The target was an FlgD/Vpr Ig-like domain-containing protein from bacteria.

Target sequence: MVHVSGGYGEEPRPGLRYLGQNSPNPFRAMTTIRYALPDARWVTLSIYDVRGALVRRLISGTVSAGAHQVMWDGRDGRGREVASGIYFYHLEAGEQSETKRMVLVR

Starting minibinder: QRSSFAEYMAKAYKYVKEFARKYGGKYGKRALKKAARRYLRRQGEDFPGLKDFDTFDAFADAAFEAFFAELE

A model of the two together, with the target as the first chain:
């Protein structure tokens, strides 16, 4: 029984939770990743190489509703520059996830 | 089971690599990339957590490009 349409607080729209294409892309030094959440929730935002190896975890924790951004400087979790190539950023927010690719050119 | 996307990526990369190795001399790069997408989707029971075919296609394209870039 769900009949709260028009009731207290509007039902979050499914499309409010999104993951944007990084900009710039391709990038040389830094890129910005934008995303939005319909409500506060636990989020991970991780960067993987094409083989599925974790390169870096940019976000891991509770994030408020609304629009957010985070930068990546092309370095792994040890601070080492990664090679030019294709990388993926994967956002998990609750049971929803979304992935996009980005291109690093040095 | 939260393991996850990274494990699915690794498995998908293996499938794309095997496909590209087997068929890499048979087709032009563009046609081969499209065929790799279809092949990866047909392995779909190995990726039960992935419902977004656009994500599969984007990943398959990227894995294919990375594999062929390594051959040069």
């Amino acid at each position: 029984m769900v009949h709260v349409s028009g009731g207290y607080g509007e039902e979050p729209r499914p499309g409010l939770r999104y993951l944007g294409q990084n900009s710039p892309n391709p990038f040389r030094a830094m890129t910005t990743i934008r995303y939005a959440l319909p409500d506060a929730r636990w989020v991970t935002l991780s960067i993987y190489d094409v083989r599925g190896a974790l390169v870096r975890r940019l976000i891991s924790g509770t994030v408020s509703a609304g629009a957010h951004q985070v930068m990546w400087d092309g370095r792994d979790g040890r601070g080492r520059e990664v090679a030019s190539g294709i990388y993926f950023y994967h956002l998990e927010a609750g049971e929803q996830s979304e992935t996009k690719r980005m291109v690093l050119v040095r | 089971q939260r393991s996850s996307f990274a494990e699915y990526m690794a498995k998908a990369y293996k499938y794309v690599k095997e496909f590209a190795r087997k068929y890499g001399g048979k087709y032009g790069k563009r046609a081969l990339k499209k065929a790799a997408r279809r092949y990866l989707r047909r392995q779909g029971e190995d990726f039960p957590g992935l419902k977004d075919f656009d994500t599969f296609d984007a990943f398959a394209d990227a894995a294919f490009e990375a594999f062929f870039a390594e051959l040069e």

All structures and effects on binding described here were computed predictions, and none was measured.

The Glu18Ala variant had a predicted affinity similar to that of the starting design, which remained the running best. Position 18, in the binder's first helix, made no steady contact with the target as either glutamate or alanine. Alanine suits a helix, and the lost charge apparently mattered little away from the interface.

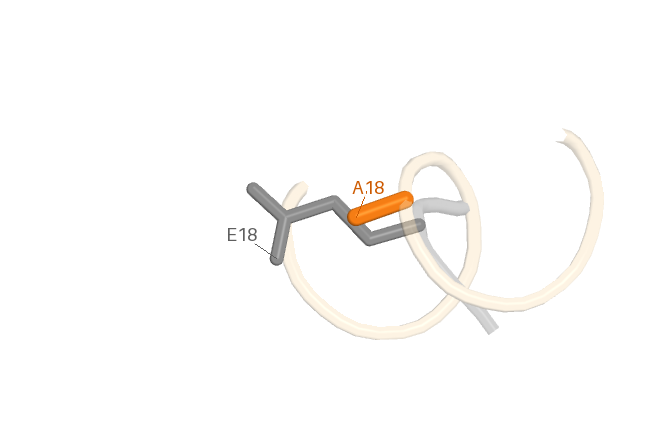
Glu18Ala, with no target residue near enough to draw; in the close-ups the old side chain is gray, the new one orange and target residues blue. Only one of the repeated predictions is pictured each time, with dashes for its possible hydrogen bonds; a bond that most other predictions lack is treated as absent in the text.

Phe59Asn with Glu70Trp likely made a looser binder than the running best, and the pair was dropped. Both positions lie in the third helix. Phe59 had packed against the target's Val50 and Phe88, while Glu70 had formed a salt bridge with its Arg51. The variant could not be placed reliably on the target, so its contacts were unknown. A small polar asparagine is a poor match for a hydrophobic patch, and tryptophan cannot form a salt bridge, so either change could have caused the loss.

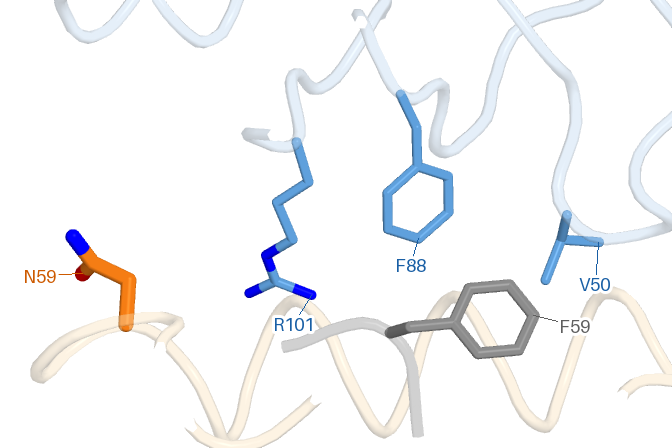
Phe59Asn, with the variant laid onto the earlier design's pose, beside the target's Val50, Phe88 and Arg101.

Together, Tyr13Ser, Ala63Leu and Glu70Asp were predicted to weaken binding, and none was kept. Tyr13, in the first helix, had rested on the target's Val50 and Arg51. In the third helix, Ala63 had only grazed Val50, and Glu70 had paired with Arg51. The model again found no dependable binding arrangement. Serine removed a broad ring, leucine added bulk close to the target, and aspartate kept the charge on a shorter side chain. Each was a plausible cost, but their effects could not be separated.

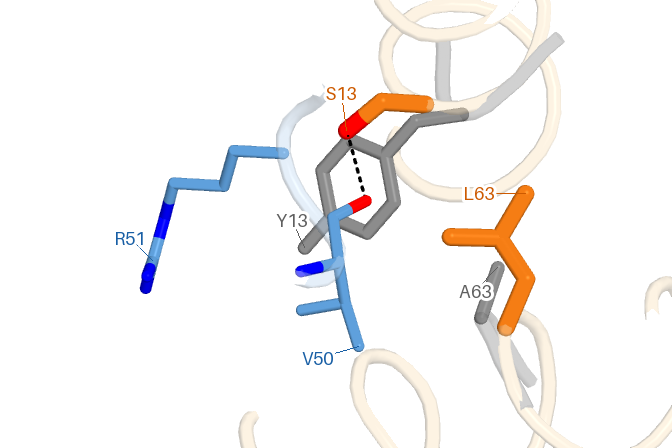
Tyr13Ser and Ala63Leu beside the target's Val50 and Arg51.

With Tyr13Phe, computed binding was essentially unaffected, and the running best kept its tyrosine. Phenylalanine lay against the target's Val50 and Arg51 just as tyrosine had. The two differ only by a hydroxyl group, which suggested that the ring supplied the useful contact here.

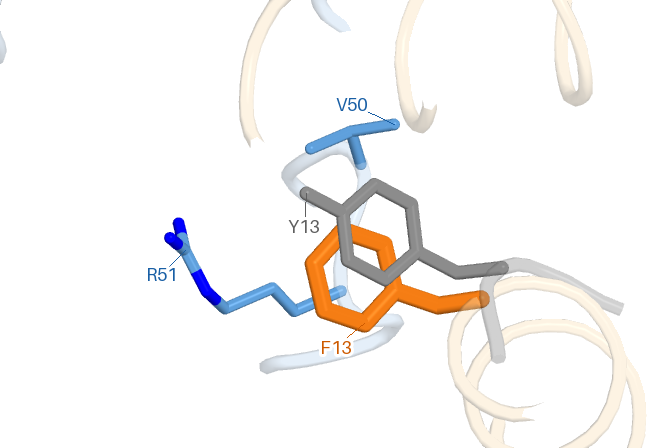
Tyr13Phe beside the target's Val50 and Arg51.

Relative to the running best, Arg41Lys with Thr55Gly greatly strengthened the predicted association, and this variant became the running best. Position 41, in the second helix, had no steady target contact before or after. Position 55 lies in the loop leading into the third helix, where threonine had brushed the target's Thr99 and glycine now brushed its Arg101. The binder also shifted on the target. Its Phe53, in the same loop, came to pack against Phe88, Thr99 and Lys100, while its Phe5 left Tyr48 and its Tyr13 left Val50.

Glycine allows backbone shapes that a branched threonine resists, so it may have let the loop lay the Phe53 ring onto the target's strands. That remained an inference, since neither change was made alone.

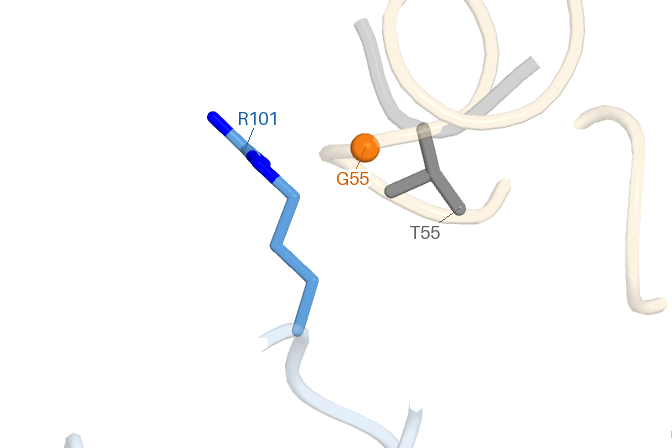
Thr55Gly near the target's Arg101, with the old binder laid onto the new pose.

With Glu7Arg, the binder was predicted to grip the target better, and the change was carried into the running best. Neither side chain at this first-helix position touched the target steadily, so the contacts did not explain the gain. Reversing the charge may have altered interactions within the binder or its longer-range electrostatics.

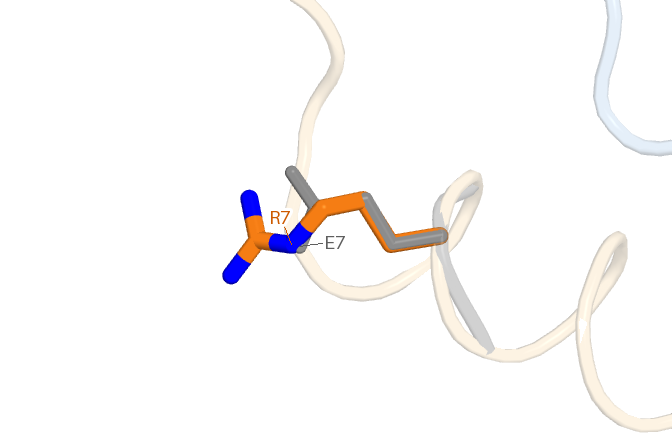
Glu7Arg, with no target residue near enough to draw.

The variant combining Phe5Met, Phe53Leu and Ala63Tyr had a far lower predicted affinity than the running best and was discarded. In the first helix, Phe5 had packed against the target's His90 and Thr99. The loop residue Phe53 had covered Phe88, Thr99 and Lys100, and Ala63 had sat at the edge of Val50. No trustworthy placement emerged for the variant. Methionine and leucine are hydrophobic but lack the flat face of phenylalanine, and tyrosine may have been too large for position 63. Any of these could have contributed.

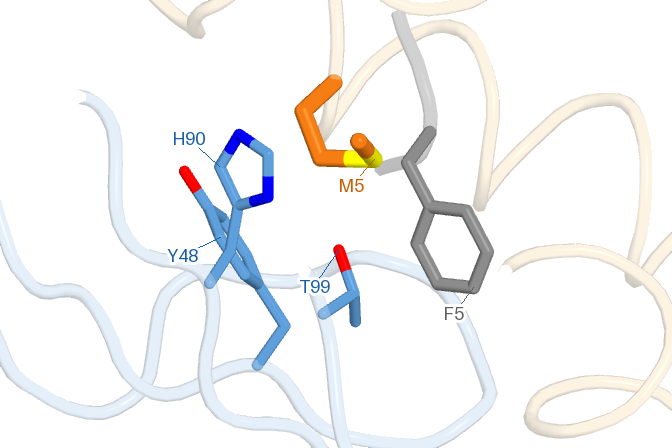
Phe5Met beside the target's Tyr48, His90 and Thr99.

Phe53Pro with Gly55Thr likely made a much looser binder, so the running best stood. Proline at 53 had no steady target contact, giving up the ring's packing on Phe88, Thr99 and Lys100. The restored threonine at 55 lightly touched the target's Thr99, whereas glycine had been near Arg101. The binder's Ser3 gained a hydrogen bond to Tyr48, its Phe5 returned to Tyr48, and its Tyr13 returned to Val50.

These contacts partly recreated the starting interface and evidently did not make up for the loss. The result fitted an important role for the loop, though it could not distinguish the missing ring from the stiffer backbone.

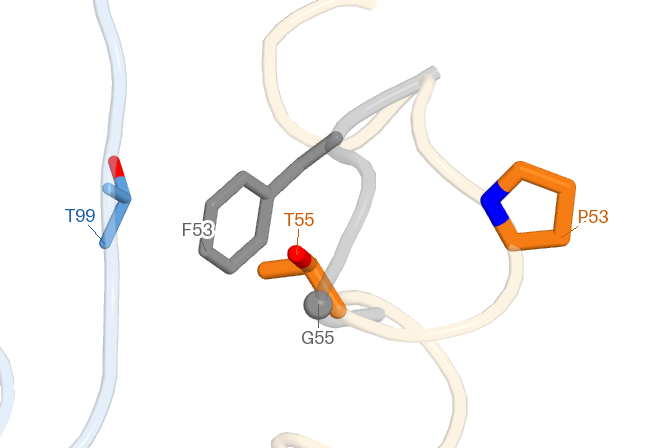
Phe53Pro and Gly55Thr near the target's Thr99, with the old binder laid onto the new pose.

The modelled effect of Ala10Lys with Pro48Phe was to weaken binding sharply, and both were left behind. Ala10, in the first helix, had made only glancing contact with the target's loop residues Arg51 and Gly52, while lysine packed against Gly52. The binder's position 48, in a loop, had no steady target contact in either form. Elsewhere, the binder's Phe5 regained Tyr48 and its Phe53 lost Lys100. A long, positive side chain near Arg51 may have nudged the helix, and removing proline may have reshaped the loop leading to Phe53.

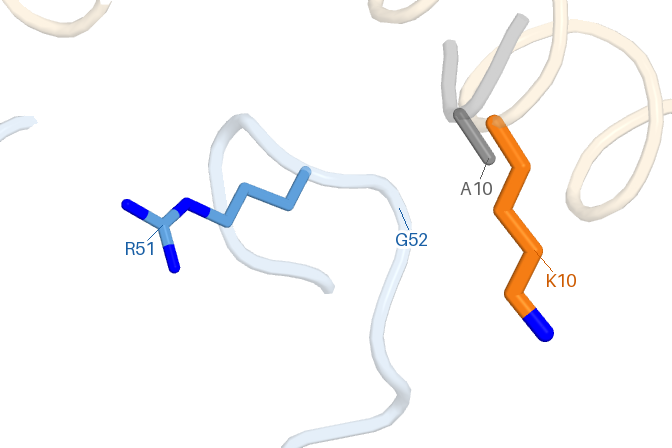
Ala10Lys beside the target's Arg51 and Gly52.

With Ala10Lys alone, predicted binding suffered, and the running best kept its alanine. Lysine again replaced light contact with the target's Arg51 and Gly52 by packing on Gly52, and the binder's Met9 picked up Tyr48. The added contact brought no benefit, perhaps because of crowding or repulsion from Arg51. The loss was smaller than in the preceding variant, suggesting that Pro48Phe had added a cost of its own in that combination.

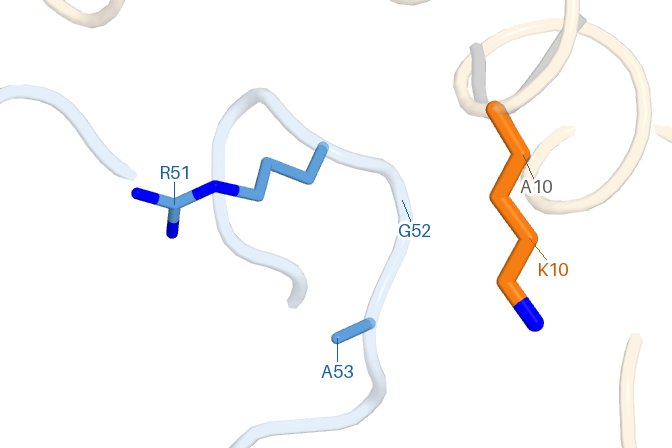
Ala10Lys beside the target's Arg51, Gly52 and Ala53.

Relative to the running best, Gly28Ala with Phe64Ile weakened the predicted association, and the pair was not retained. Neither position 28, in a loop, nor position 64, in the third helix, contacted the target steadily before or after, so the interface offered no explanation. The cost may have arisen within the binder's fold, since alanine restricts a turn and isoleucine is smaller than phenylalanine and less suited to a helix.

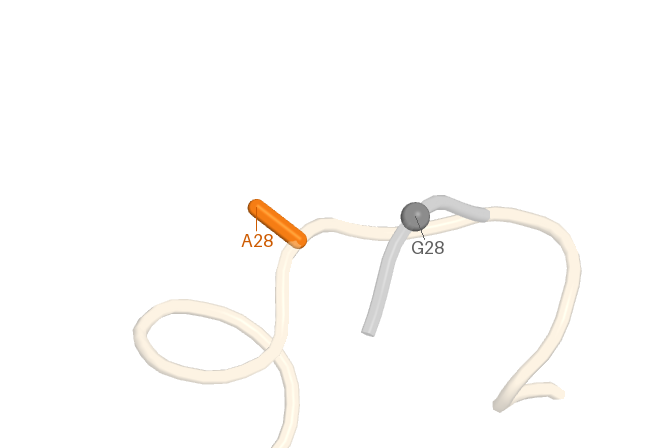
Gly28Ala, with no target residue near enough to draw.

With Phe5Ser and Met9Leu, the binder was expected to grip the target far worse, and the running best was unchanged. These residues sit one turn apart on the first helix. Phe5 had packed on the target's His90 and Thr99, and Met9 had reached across Val50, Gly52 and Phe88. The variant's position on the target was too uncertain to assign contacts. Serine could hardly fill the space of a ring, and branched leucine may not have followed the path of a flexible methionine. Both variants that replaced Phe5 had lost heavily, though each carried other changes.

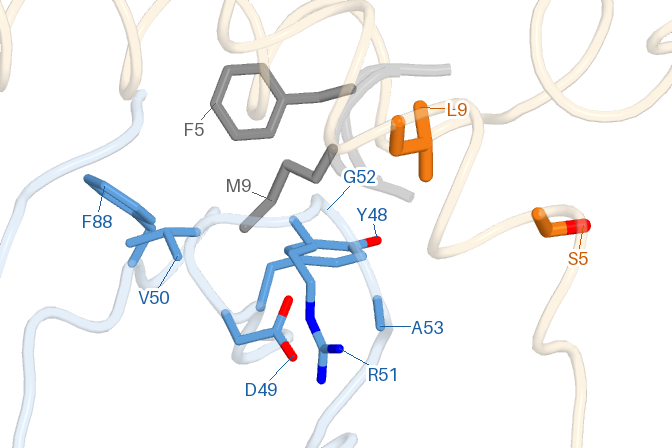
Met9Leu and Phe5Ser beside the target's Tyr48 to Ala53 segment and Phe88.

The variant carrying Ala10Arg and Asp54Pro had a much lower computed affinity than the running best and was set aside. Arginine, like lysine, packed on the target's Gly52 where alanine had only skimmed Arg51 and Gly52. The loop residue Asp54 had lightly touched the target's Arg101, whereas proline made no steady contact. Once more, the binder's Phe5 gained Tyr48 and its Phe53 lost Lys100. The outcome was consistent with a long, positive residue being unsuitable at 10, but proline also removed a negative charge near Arg101 and constrained the backbone next to Phe53.

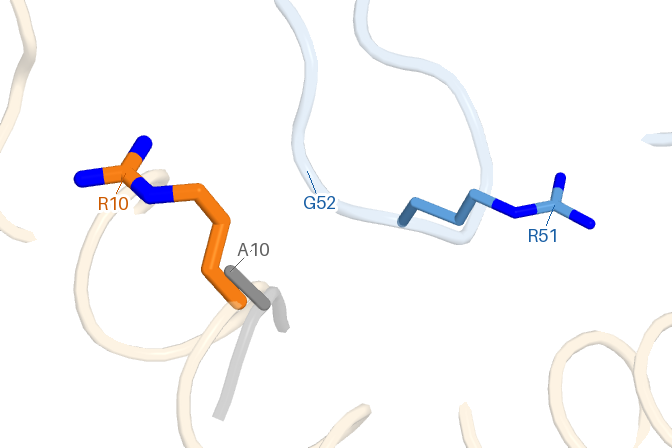
Ala10Arg beside the target's Arg51 and Gly52.

Ala66Gln likely made the binder neither tighter nor looser, and it did not displace the running best. Alanine at this third-helix position had been in marginal contact with the target's Val50 and Arg51, while glutamine packed against Val50. There appeared to be room for a longer polar side chain, but the closer contact brought no clear gain.

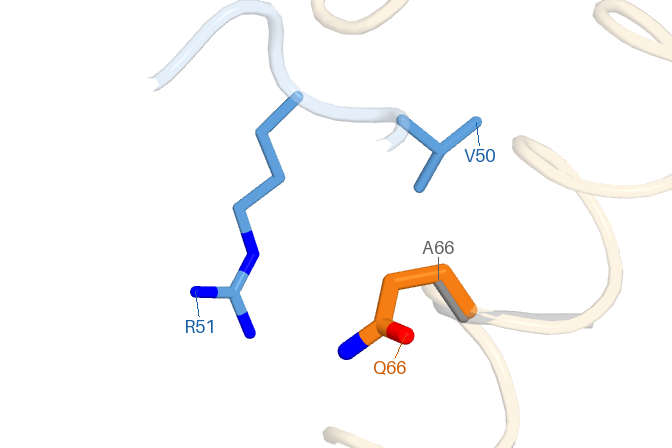
Ala66Gln beside the target's Val50 and Arg51.

What Phe59Met did to predicted binding was weaken it greatly, so phenylalanine stayed. Its ring had packed against both Val50 and Phe88 of the target, whereas methionine only grazed Phe88. The binder's Phe53 also lost Lys100, and its Phe5 moved back against Tyr48. As a single change, this gave direct evidence that position 59 mattered. Hydrophobicity alone seemed insufficient, and a broad, rigid ring was probably needed to span the two target residues. The earlier loss in the variant containing Phe59Asn fitted that reading.

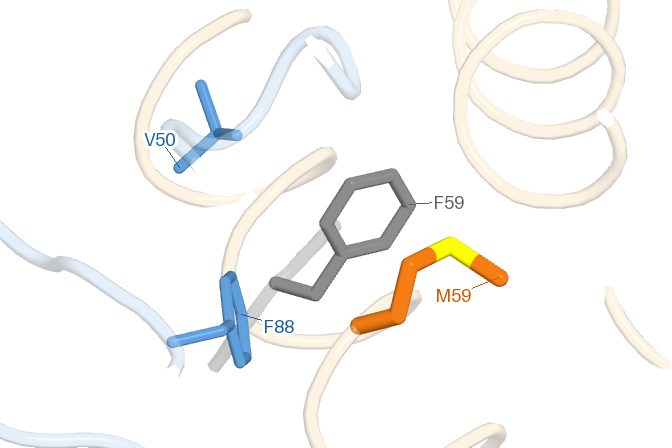
Phe59Met beside the target's Val50 and Phe88.

With Ser4Lys, Ala58Glu and Ala66Gln together, modelled binding improved, and all three entered the running best. Position 4, in the first helix, had no steady target contact in either form. In the third helix, Ala58 had packed against the target's Arg101, and glutamate kept that packing while adding a salt bridge. Gln66 again rested on Val50, and the binder's Ala6 gained contact with Gly52.

Because Ala66Gln had made little difference alone, the new charge pair was the most plausible source of the gain. It was not isolated from Ser4Lys, however, and Glu7Arg had already shown that a residue without target contacts could affect the prediction.

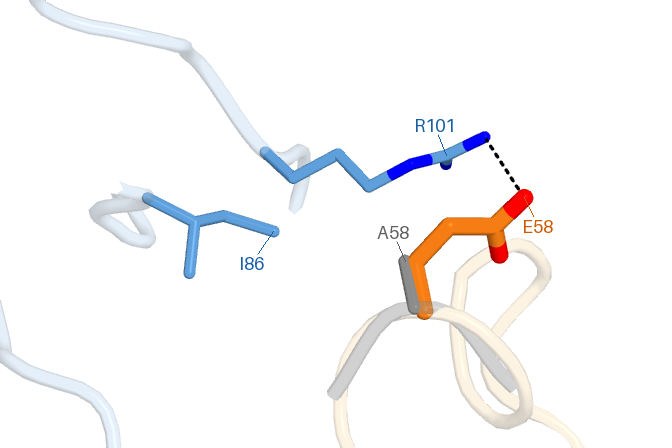
Ala58Glu beside the target's Ile86 and Arg101.

Relative to the running best, Tyr8Asn, Ala10Lys and Lys17Val greatly weakened the predicted association, and none was adopted. All three lie in the first helix, where positions 8 and 17 had no steady target contact before or after. Lys10 again packed on the target's Gly52 in place of alanine's slight contact with Arg51 and Gly52. The binder's Arg2 lost its hydrogen bond to the Gly52 backbone, its Ser3 lost a backbone hydrogen bond to Tyr48, and its Ala6 left Gly52. Meanwhile, Phe5 returned to Tyr48 and Tyr13 to Val50.

This pattern suggested that the helix had been displaced. Ala10Lys had been costly alone, and asparagine and valine, both weaker helix formers, may have added to the loss.

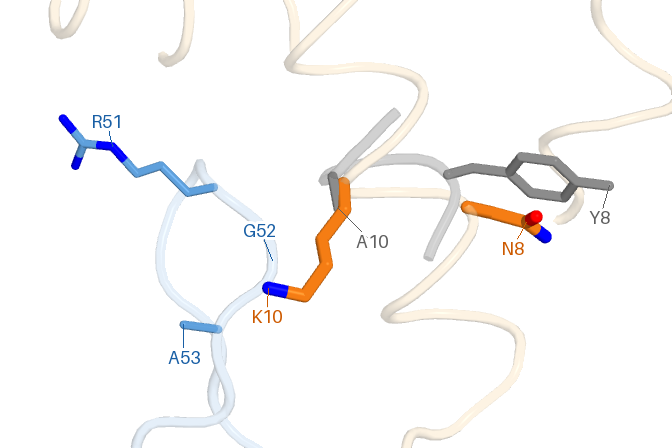
Ala10Lys and Tyr8Asn, with the target's Arg51, Gly52 and Ala53.

The best design overall carried Ser4Lys, Glu7Arg, Arg41Lys, Thr55Gly, Ala58Glu and Ala66Gln. It was predicted to bind far better than the starting design, and its interface was modelled with confidence.

Final sequence: QRSKFARYMAKAYKYVKEFARKYGGKYGKRALKKAARRYLKRQGEDFPGLKDFDGFDEFADAAFEQFFAELE

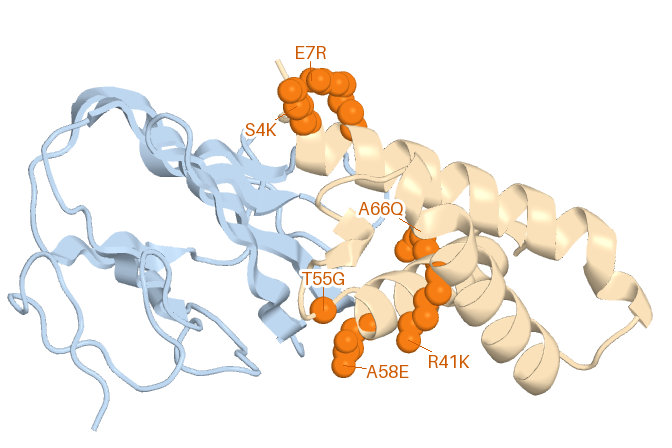
The whole final complex, with the target in pale blue, the binder in pale orange and side chains that differ from the start as orange spheres.

The predictions favored a binder that covered the target's Val50 and Phe88 with hydrophobic side chains and extended that cover to His90, Thr99 and Lys100. On the binder, this meant phenylalanine at 59, the best-supported requirement, along with Phe5, Met9 and Phe53, whose evidence came from contacts and combined changes. Glycine at 55 accompanied the favored placement of Phe53. Position 13 accepted either tyrosine or phenylalanine, and position 66 either alanine or glutamine. Around this center, the best design paired Glu58 with the target's Arg101 and Glu70 with its Arg51, while Arg2 and Ser3 hydrogen-bonded to Gly52 and Tyr48. Arginine was preferred to glutamate at 7, for reasons the contacts did not reveal.

The predictions favored keeping alanine at 10 and disfavored long, positive side chains there. Variants that replaced interface rings with nonaromatic residues, put proline at 53 or 54, or enlarged Ala63 also fared poorly, though mostly in combinations. Extra contact was not a benefit in itself: the return of the binder's Phe5 to the target's Tyr48 repeatedly accompanied large predicted losses, often as Phe53 drew away from Lys100.